The starting design is a nanobody that sits across the helices and strands of its target, the ribonuclease P protein component from Dictyoglomus.

Target sequence: MGLYFFPKEERLKKQEDFLRILREGKPYSLSKNFVVYIRKGAEKRRIGISVNKKVGKAVVRNKIKRLIREVYRLHRPYLKEDIEMLVIVKPGENIKNLDFHKVKEMLIKIWEKAGILKK

Starting nanobody: EVQLVESGGGLVQPGGSLTLSCAASGFTSDIPVMAWYRQAPGKKRELVAGIIGGSLNVYMDSVKGRFTISRDNAKNSVYLQMNSLRAEDTAVYYCAALDNYPWSNFQYWGQGTLVTVSS

Folding the sequences together gives this model.
């Protein structure tokens, strides 16, 4: 498996994991489109993605999920191993114009602010 | 000005049901997380249930299967349906909206509504 593979075990699945992030995580936002909850000190690294139905039809929502997953997959080697994050996508006018570069730019800035990038 | 107003608390016998309502006003953007917390006398406030991104519902273990959180976007309201109530559910219940833009740890809280479960 390559360094940029997105392991299934890194996906947030259990309701208790979402509850833990809400209880113990800190929210971060740089734009009207995203809030990212980040919890440090986790036993293993995990990511969850929630896209509000108001964002658009299923095709649009699935595109956004795919963009976020791809940015995460390509940056996994540079992220700390002991973090859990929940990326929440909010409705807004600019959501229609998201592409890989815009999502990458936003997520990297949030990760820098949260201090979860490896040195 | 942002306001959260809870209603629907009261006295109920064990095994009974109540519906709590939270009317939200004054928000200028979509709220990424809305939640119900409760605080029993002499105890710390705890997360009971949450709606993440408008569609992902999470519950603490002790209420799972008995409580249901829901959101009515048209009325901008959040509900907590409480069934099979027990004495340990006695608490003041608070509605909360969790928003962190720009870069604040802002949480909005209602005044609370008392639920008493007593025979």
């Amino acid at each position: 498996m390559g360094l940029y593979f997105f392991p299934k075990e890194e996906r947030l699945k259990k309701q208790e994991d979402f509850l833990r992030i809400l209880r113990e995580g800190k929210p971060y936002s740089l734009s009207k489109n995203f809030v990212v909850y980040i919890r440090k000190g986790a036993e293993k690294r995990r990511i969850g993605i929630s896209v509000n139905k108001k964002v658009g039809k299923a095709v649009v929502r699935n595109k956004i999920k795919r963009l976020i997953r791809e940015v995460y997959r390509l940056h996994r080697p540079y992220l700390k191993e002991d973090i859990e994050m929940l990326v929440i996508v909010k409705p807004g006018e600019n959501i229609k114009n998201l592409d890989f570069h815009k999502v990458k730019e936003m997520l990297i800035k949030i990760w820098e602010k949260a201090g979860i990038l490896k040195k | 000005e942002v306001q959260l107003v809870e209603s629907g608390g009261g006295l109920v016998q064990p095994g009974g049901s109540l519906t709590l309502s939270c009317a939200a006003s004054g928000f200028t953007s979509d709220i990424p997380v809305m939640a119900w917390y409760r605080q029993a006398p002499g105890k710390k406030r705890e997360l009971v249930a949450g709606i993440i991104g408008g569609s992902l519902n999470v519950y603490m273990d002790s209420v799972k299967g008995r409580f249901t959180i829901s959101r009515d976007n048209a009325k901008n309201s959040v509900y907590l349906q409480m069934n099979s109530l027990r004495a340990e559910d006695t608490a003041v219940y608070y509605c909360a909206a969790l928003d962190n833009y720009p870069w604040s740890n802002f949480q909005y809280w209602g005044q609370g509504t008392l639920v008493t479960v007593s025979s």

Numbering runs sequentially along each chain, without an antibody scheme. Every structure and outcome here is a prediction, and none comes from a binding experiment.

Much of the interface is hydrophobic. The nanobody's V33 (CDR1), L47 (framework) and I52, L56 and V58 (CDR2) cover a target patch that includes F18, L19, L22, Y37, L86 and I88. Binder D30 forms a salt bridge with target K54, while CDR3 rests against target P27, L30, S31 and K113. Each mutant is made from, and compared with, the best design so far, called the reference.

## Mutant 1: Y59P/N100Q

Y59P/N100Q scores below the starting design. Originally, binder Y59 rests on target Q15 and hydrogen-bonds to it through its backbone, while binder N100 touches target P27. The mutant cannot be placed reliably on the target. Proline lacks an amide hydrogen and restricts the backbone, so it may disturb the Q15 bond, but either mutation could be responsible.

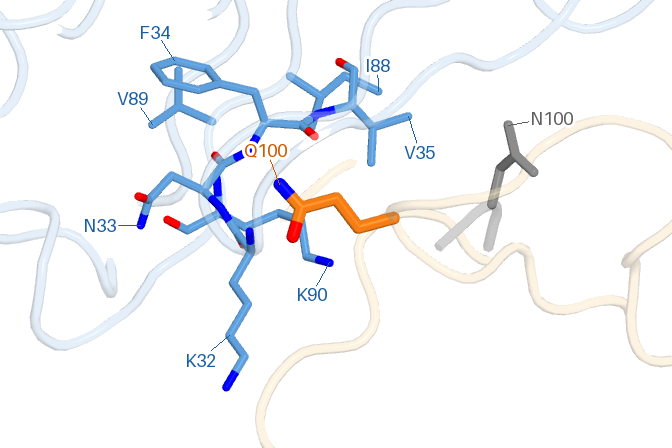
N100Q laid onto the reference pose, with the old side chain in gray, the new one in orange and target residues including K32, V35 and K90 in blue. These views use one predicted model apiece and draw its polar contacts as dashes; the text goes by what most predictions agree on, which may be fewer bonds.

## Mutant 2: D30N

D30N, in CDR1, is predicted to destabilize the complex. The aspartate pairs with target K54 and lies against target P91, whereas the mutant has no dependable pose. Asparagine is nearly the same size but neutral, which suggests that the negative charge is what matters beside this lysine.

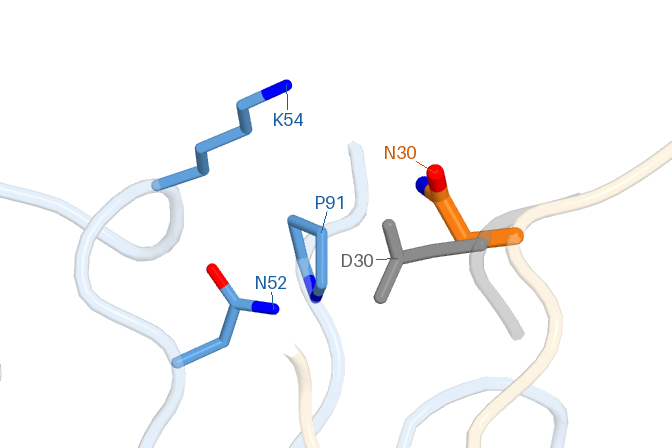
D30N with target N52, K54 and P91.

## Mutant 3: V33Y/V58S

The pair V33Y/V58S is predicted to be harmful. In the reference, binder V33 fits against target L22 and Y37, and binder V58 against target Q15, F18 and L19. The mutant's placement is uncertain. Tyrosine may crowd the first site, and the small, polar serine may leave the second poorly covered, though the two effects cannot be separated.

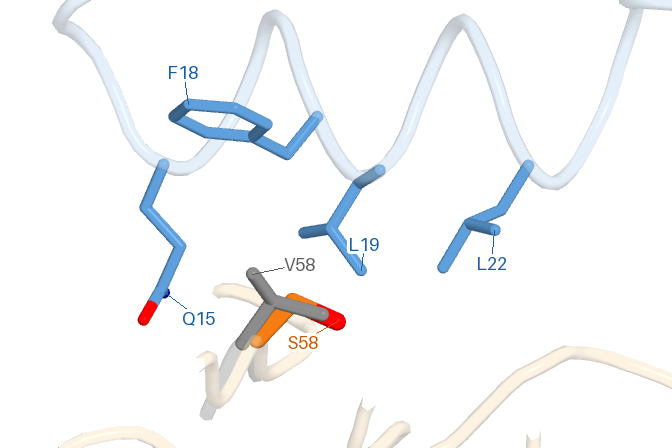
V58S on the reference pose, beside target Q15, F18, L19 and L22.

## Mutant 4: V58H/W103N

With V58H/W103N, the design scores below the reference. It replaces the valine on the target's F18 helix and a CDR3 tryptophan that lies against target L30 and K113, and no convincing pose emerges. Histidine may be too bulky and polar for the valine's place, but the loss of the tryptophan could also contribute.

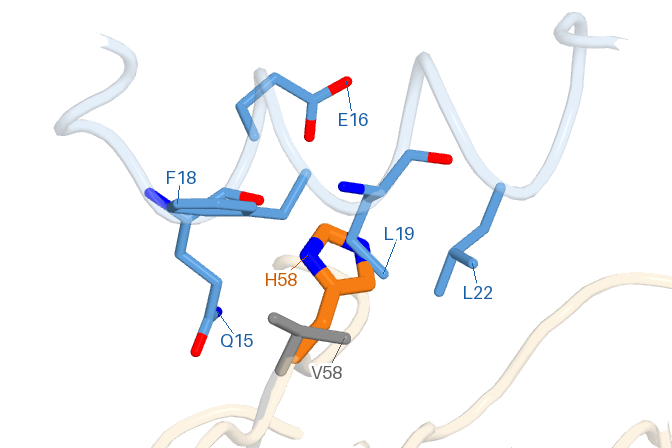
V58H on the reference pose, with target Q15, E16, F18, L19 and L22.

## Mutant 5: P32V

P32V is predicted to be harmful, leaving the starting design as the reference. This CDR1 proline sits against target V35, and the mutant's contacts cannot be read with confidence. Valine is also small and nonpolar, so the proline probably offers something more, such as the fit of its ring or its restraint on the loop.

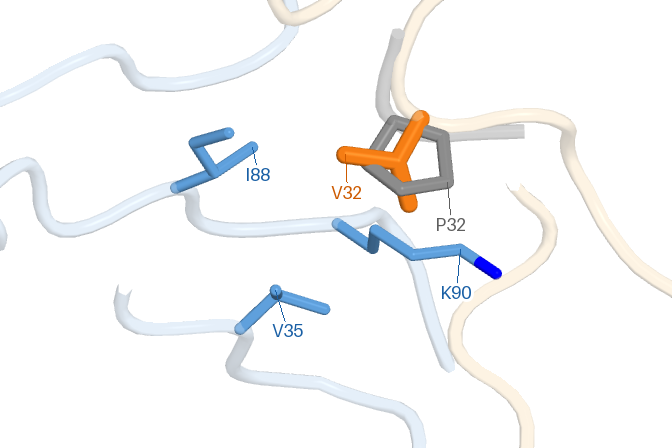
P32V with target V35, I88 and K90.

## Mutant 6: G54D

G54D scores far above the reference and is carried forward. The CDR2 glycine only grazes target N52, but the aspartate rests against target K53 and hydrogen-bonds to its backbone. Elsewhere, binder N100 gains a hydrogen bond to target K90, and binder G53 loses its backbone bond to target N52.

A short carboxylate can accept a hydrogen bond from a backbone amide, and here it also sits near target lysines K53 and K54. That combination is a plausible source of the large gain.

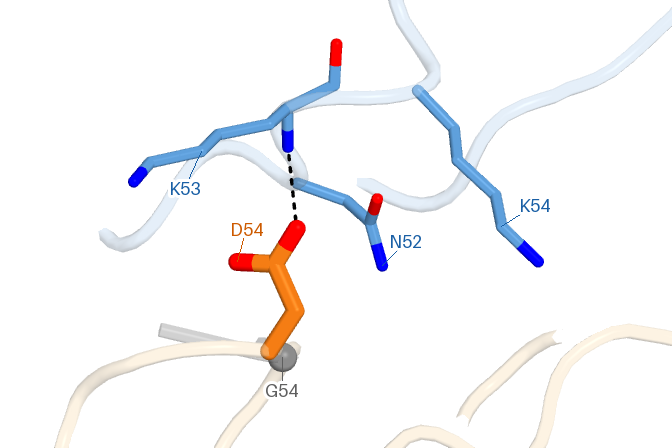
G54D with target N52, K53 and K54.

## Mutant 7: N57P/P102E

N57P/P102E is predicted to destabilize the complex severely. Binder N57 only brushes target Q15, binder P102 has no lasting contact, and the mutant has no reliable pose, so contacts do not explain the result. One possibility is a change in loop shape, since a proline enters CDR2 between two packing residues while another leaves CDR3.

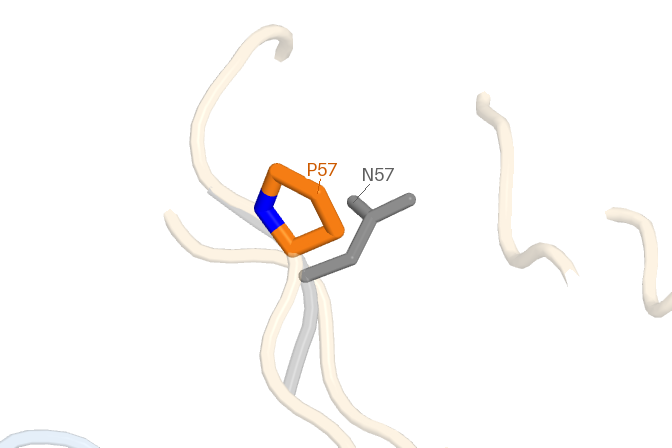
N57P, with no target residue near enough to be drawn.

## Mutant 8: S29D/W103Q

Together, S29D/W103Q are predicted to be helpful, and both join G54D in the reference. Binder position 29 trades a hydrogen bond to target K90 for packing and a salt bridge with target K32. Binder W103, which by now lies on target Y28 and K113, gives way to a glutamine with no persistent contact. The new charge pair may outweigh the lost packing, although this mutant alone cannot assign the credit.

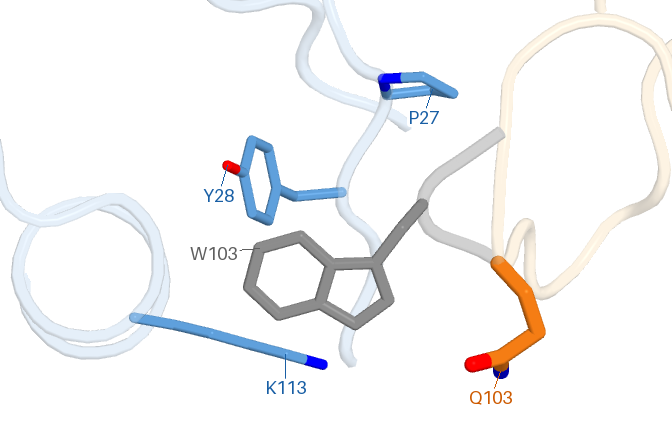
W103Q with target P27, Y28 and K113.

## Mutant 9: N100W/S104Y/N105P

The triple mutation N100W/S104Y/N105P is predicted to be harmless but scores about level with the reference, and it is not kept. Binder N100's hydrogen bond to target K90 is replaced by a tryptophan spread over target V35 and I88 through P91, with a backbone bond to target S29. Binder P105 settles on target P27 and makes a backbone bond to target Y37, while Y104 only skims that target proline.

Meanwhile, binder P32 loses its packing on target V35 and K90. Gains in CDR3 may therefore be offset in CDR1, with both loops competing for the same surface.

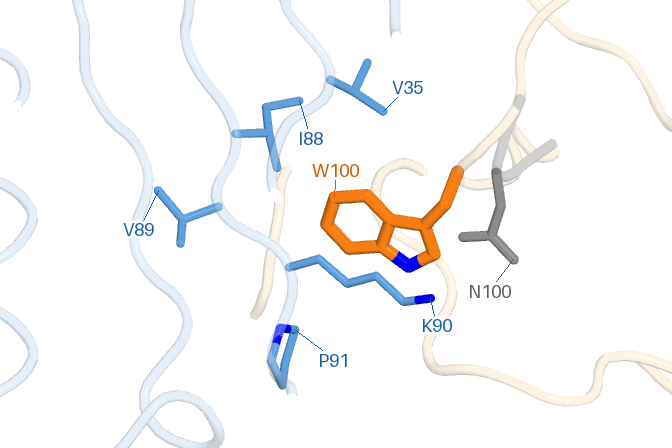
N100W with target V35, I88, V89, K90 and P91.

## Mutant 10: D29E/I52W

D29E/I52W scores far below the reference. Before the change, binder D29 pairs with target K32, and binder I52 nestles among target L22, L86 and I88. Afterward, there is no trustworthy pose. Tryptophan is probably too large for that hydrophobic site, though the longer acid at position 29 may share the blame.

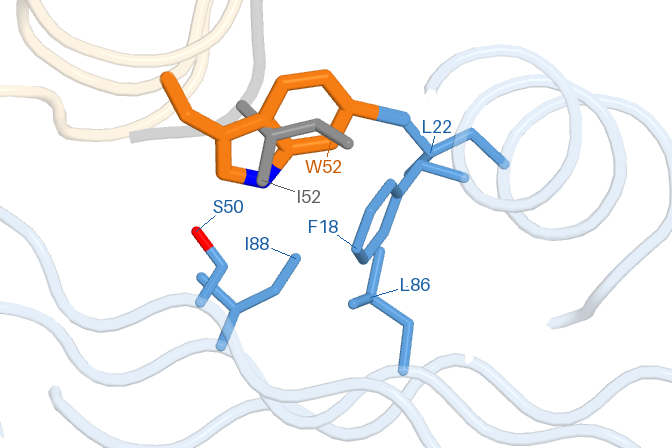
I52W with target F18, L22, S50, L86 and I88.

## Mutant 11: Y59V/L98K

Y59V/L98K is predicted to be very harmful. Binder position 59 keeps its backbone bond to target Q15. At 98, a leucine lying on target P27 and Y37 becomes a lysine that hydrogen-bonds to the backbone of target L22 and R23. The nanobody shifts, gaining some hydrophobic contacts but losing CDR1 packing on target K32, V35 and P91. The new bonds appear to be a poor exchange, although the lysine is not tested alone.

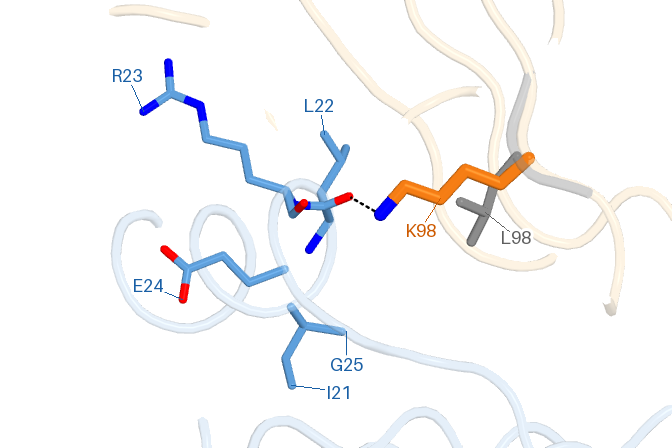
L98K with the old binder laid onto the new pose, beside target I21 through G25.

## Mutant 12: D54E/V58E/N105L

Combining D54E/V58E/N105L is predicted to destabilize the complex greatly. In the reference, binder D54 bonds to the backbone of target K53, V58 covers the target's F18 and L19, and N105 hardly reaches target P27. The mutant has no well-defined pose. A charge on the hydrophobic helix face is a likely cost, and a longer acid at 54 might miss its hydrogen bond, but no single mutation is isolated.

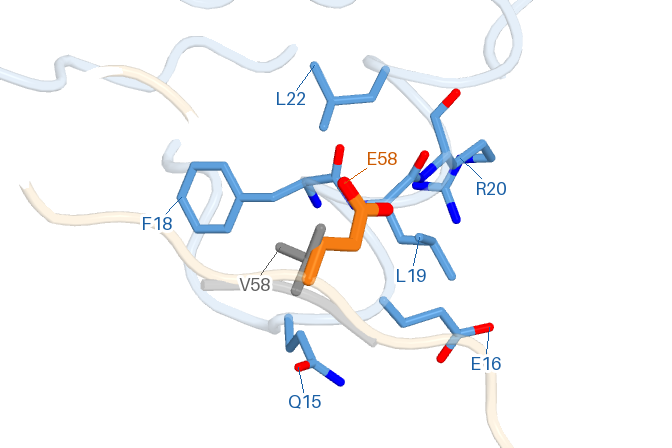
V58E on the reference pose, with target residues including Q15, F18, L19 and L22.

## Mutant 13: Y59F/Y101N

The Y59F/Y101N mutant scores far below the reference. Binder F59 retains the backbone bond to target Q15. Binder Y101 had leaned on target S31 and K32, where asparagine finds no stable contact. Binder L98 also comes off target P27, and packing around binder P32 and I52 changes. Weaker CDR3 packing is a reasonable explanation, though a role for the missing hydroxyl at 59 is not excluded.

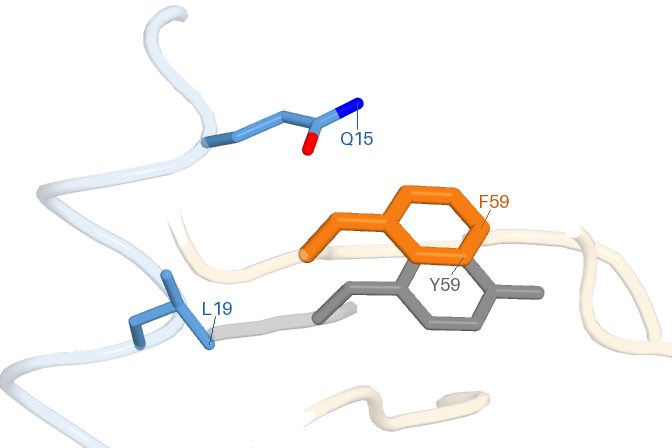
Y59F with target Q15 and L19.

## Mutant 14: D29S

D29S, a return to the starting residue, is predicted to be harmful, so the aspartate stays. The serine recovers its hydrogen bond to target K90 but gives up the salt bridge and packing with target K32. This single change shows that the predictions prefer aspartate here, probably because its charge suits the nearby lysines.

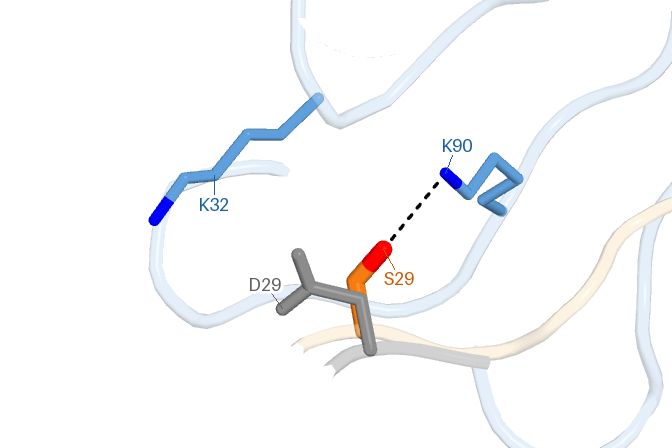
D29S with target K32 and K90.

## Mutant 15: P102E/Q103G/N105L

P102E/Q103G/N105L is predicted to stabilize the complex, and all three mutations enter the reference. Where binder N105 scarcely met target P27, leucine now lies across target P27, Y28, S29 and V35. Binder E102 and G103 touch the target only lightly. Binder N100 gains packing on target K32 and a hydrogen bond to the backbone of target F34, while binder D29 and Y101 stop packing on K32 and binder N73 leaves target K54.

Leucine suits this largely nonpolar patch, and glycine may let the loop bend toward it, but the benefit belongs to the set. N105L was also in mutant 12, where its companions may have masked any gain.

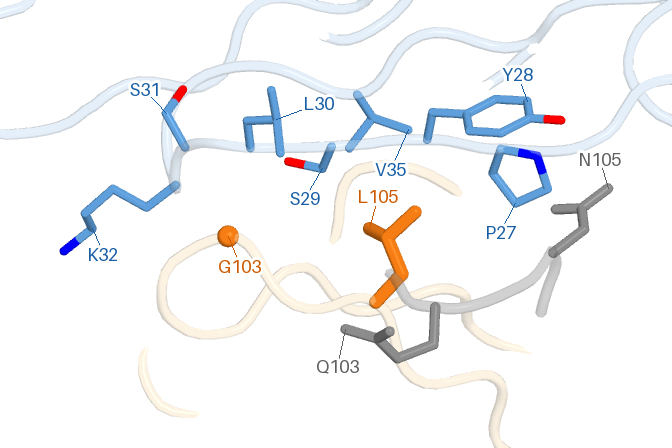
N105L and Q103G with the old binder laid onto the new pose, beside target P27 through K32 and V35.

## Mutant 16: D54K/Y59W/L105I

D54K/Y59W/L105I is predicted to be strongly harmful and is not kept. It alters the binder residues that meet target K53, Q15 and the P27 patch, respectively, and leaves no credible pose. A lysine facing the target's K53 and K54 would be expected to repel them. The bulk of tryptophan and the different branching of isoleucine could add to the cost.

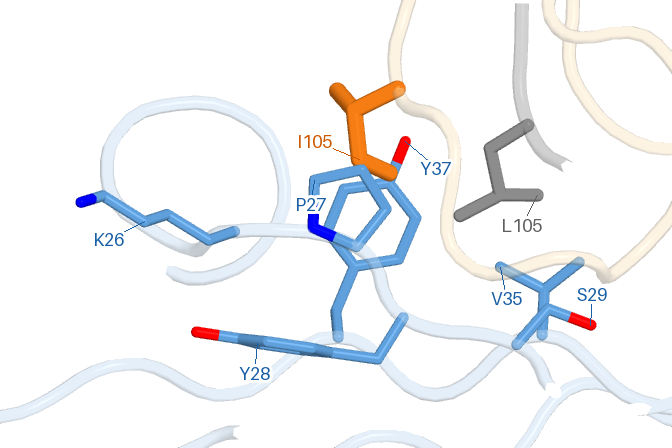
L105I on the reference pose, with target residues including P27, Y28, S29 and V35.

## The final design

Mutant 15 is the best overall and scores far above the start, from which it differs by S29D/G54D/P102E/W103G/N105L.

Final nanobody: EVQLVESGGGLVQPGGSLTLSCAASGFTDDIPVMAWYRQAPGKKRELVAGIIGDSLNVYMDSVKGRFTISRDNAKNSVYLQMNSLRAEDTAVYYCAALDNYEGSLFQYWGQGTLVTVSS

Its pose is predicted with confidence. Binder D29 now forms its salt bridge with target K90, and binder N100 hydrogen-bonds to target S29, S31, F34 and K90.

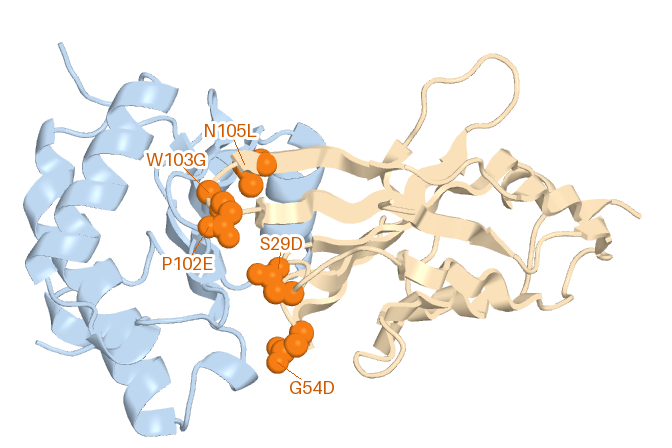
The whole final complex, with the target in pale blue, the binder in pale orange and the side chains that differ from the start as orange spheres.

Against this target, the predictions favor aspartates facing the lysines: binder D29 near target K32 and K90, D30 at target K54, and D54 at target K53. Each preference is supported by a single mutation, as is the binder's proline at 32.

They also favor hydrophobic side chains of modest size. Binder V33, L47, I52, L56 and V58 cover the surface around target F18 and L22, while binder L98 and L105 cover the patch around target P27. The evidence here is less direct, resting on contacts and combined mutations. Position 103 does not appear to need a large side chain.

The changes to avoid, by these predictions, are neutralizing the aspartates and probably reversing their charge, putting bulky or polar residues into the hydrophobic core, adding proline to CDR2, or giving up the tyrosine at 101.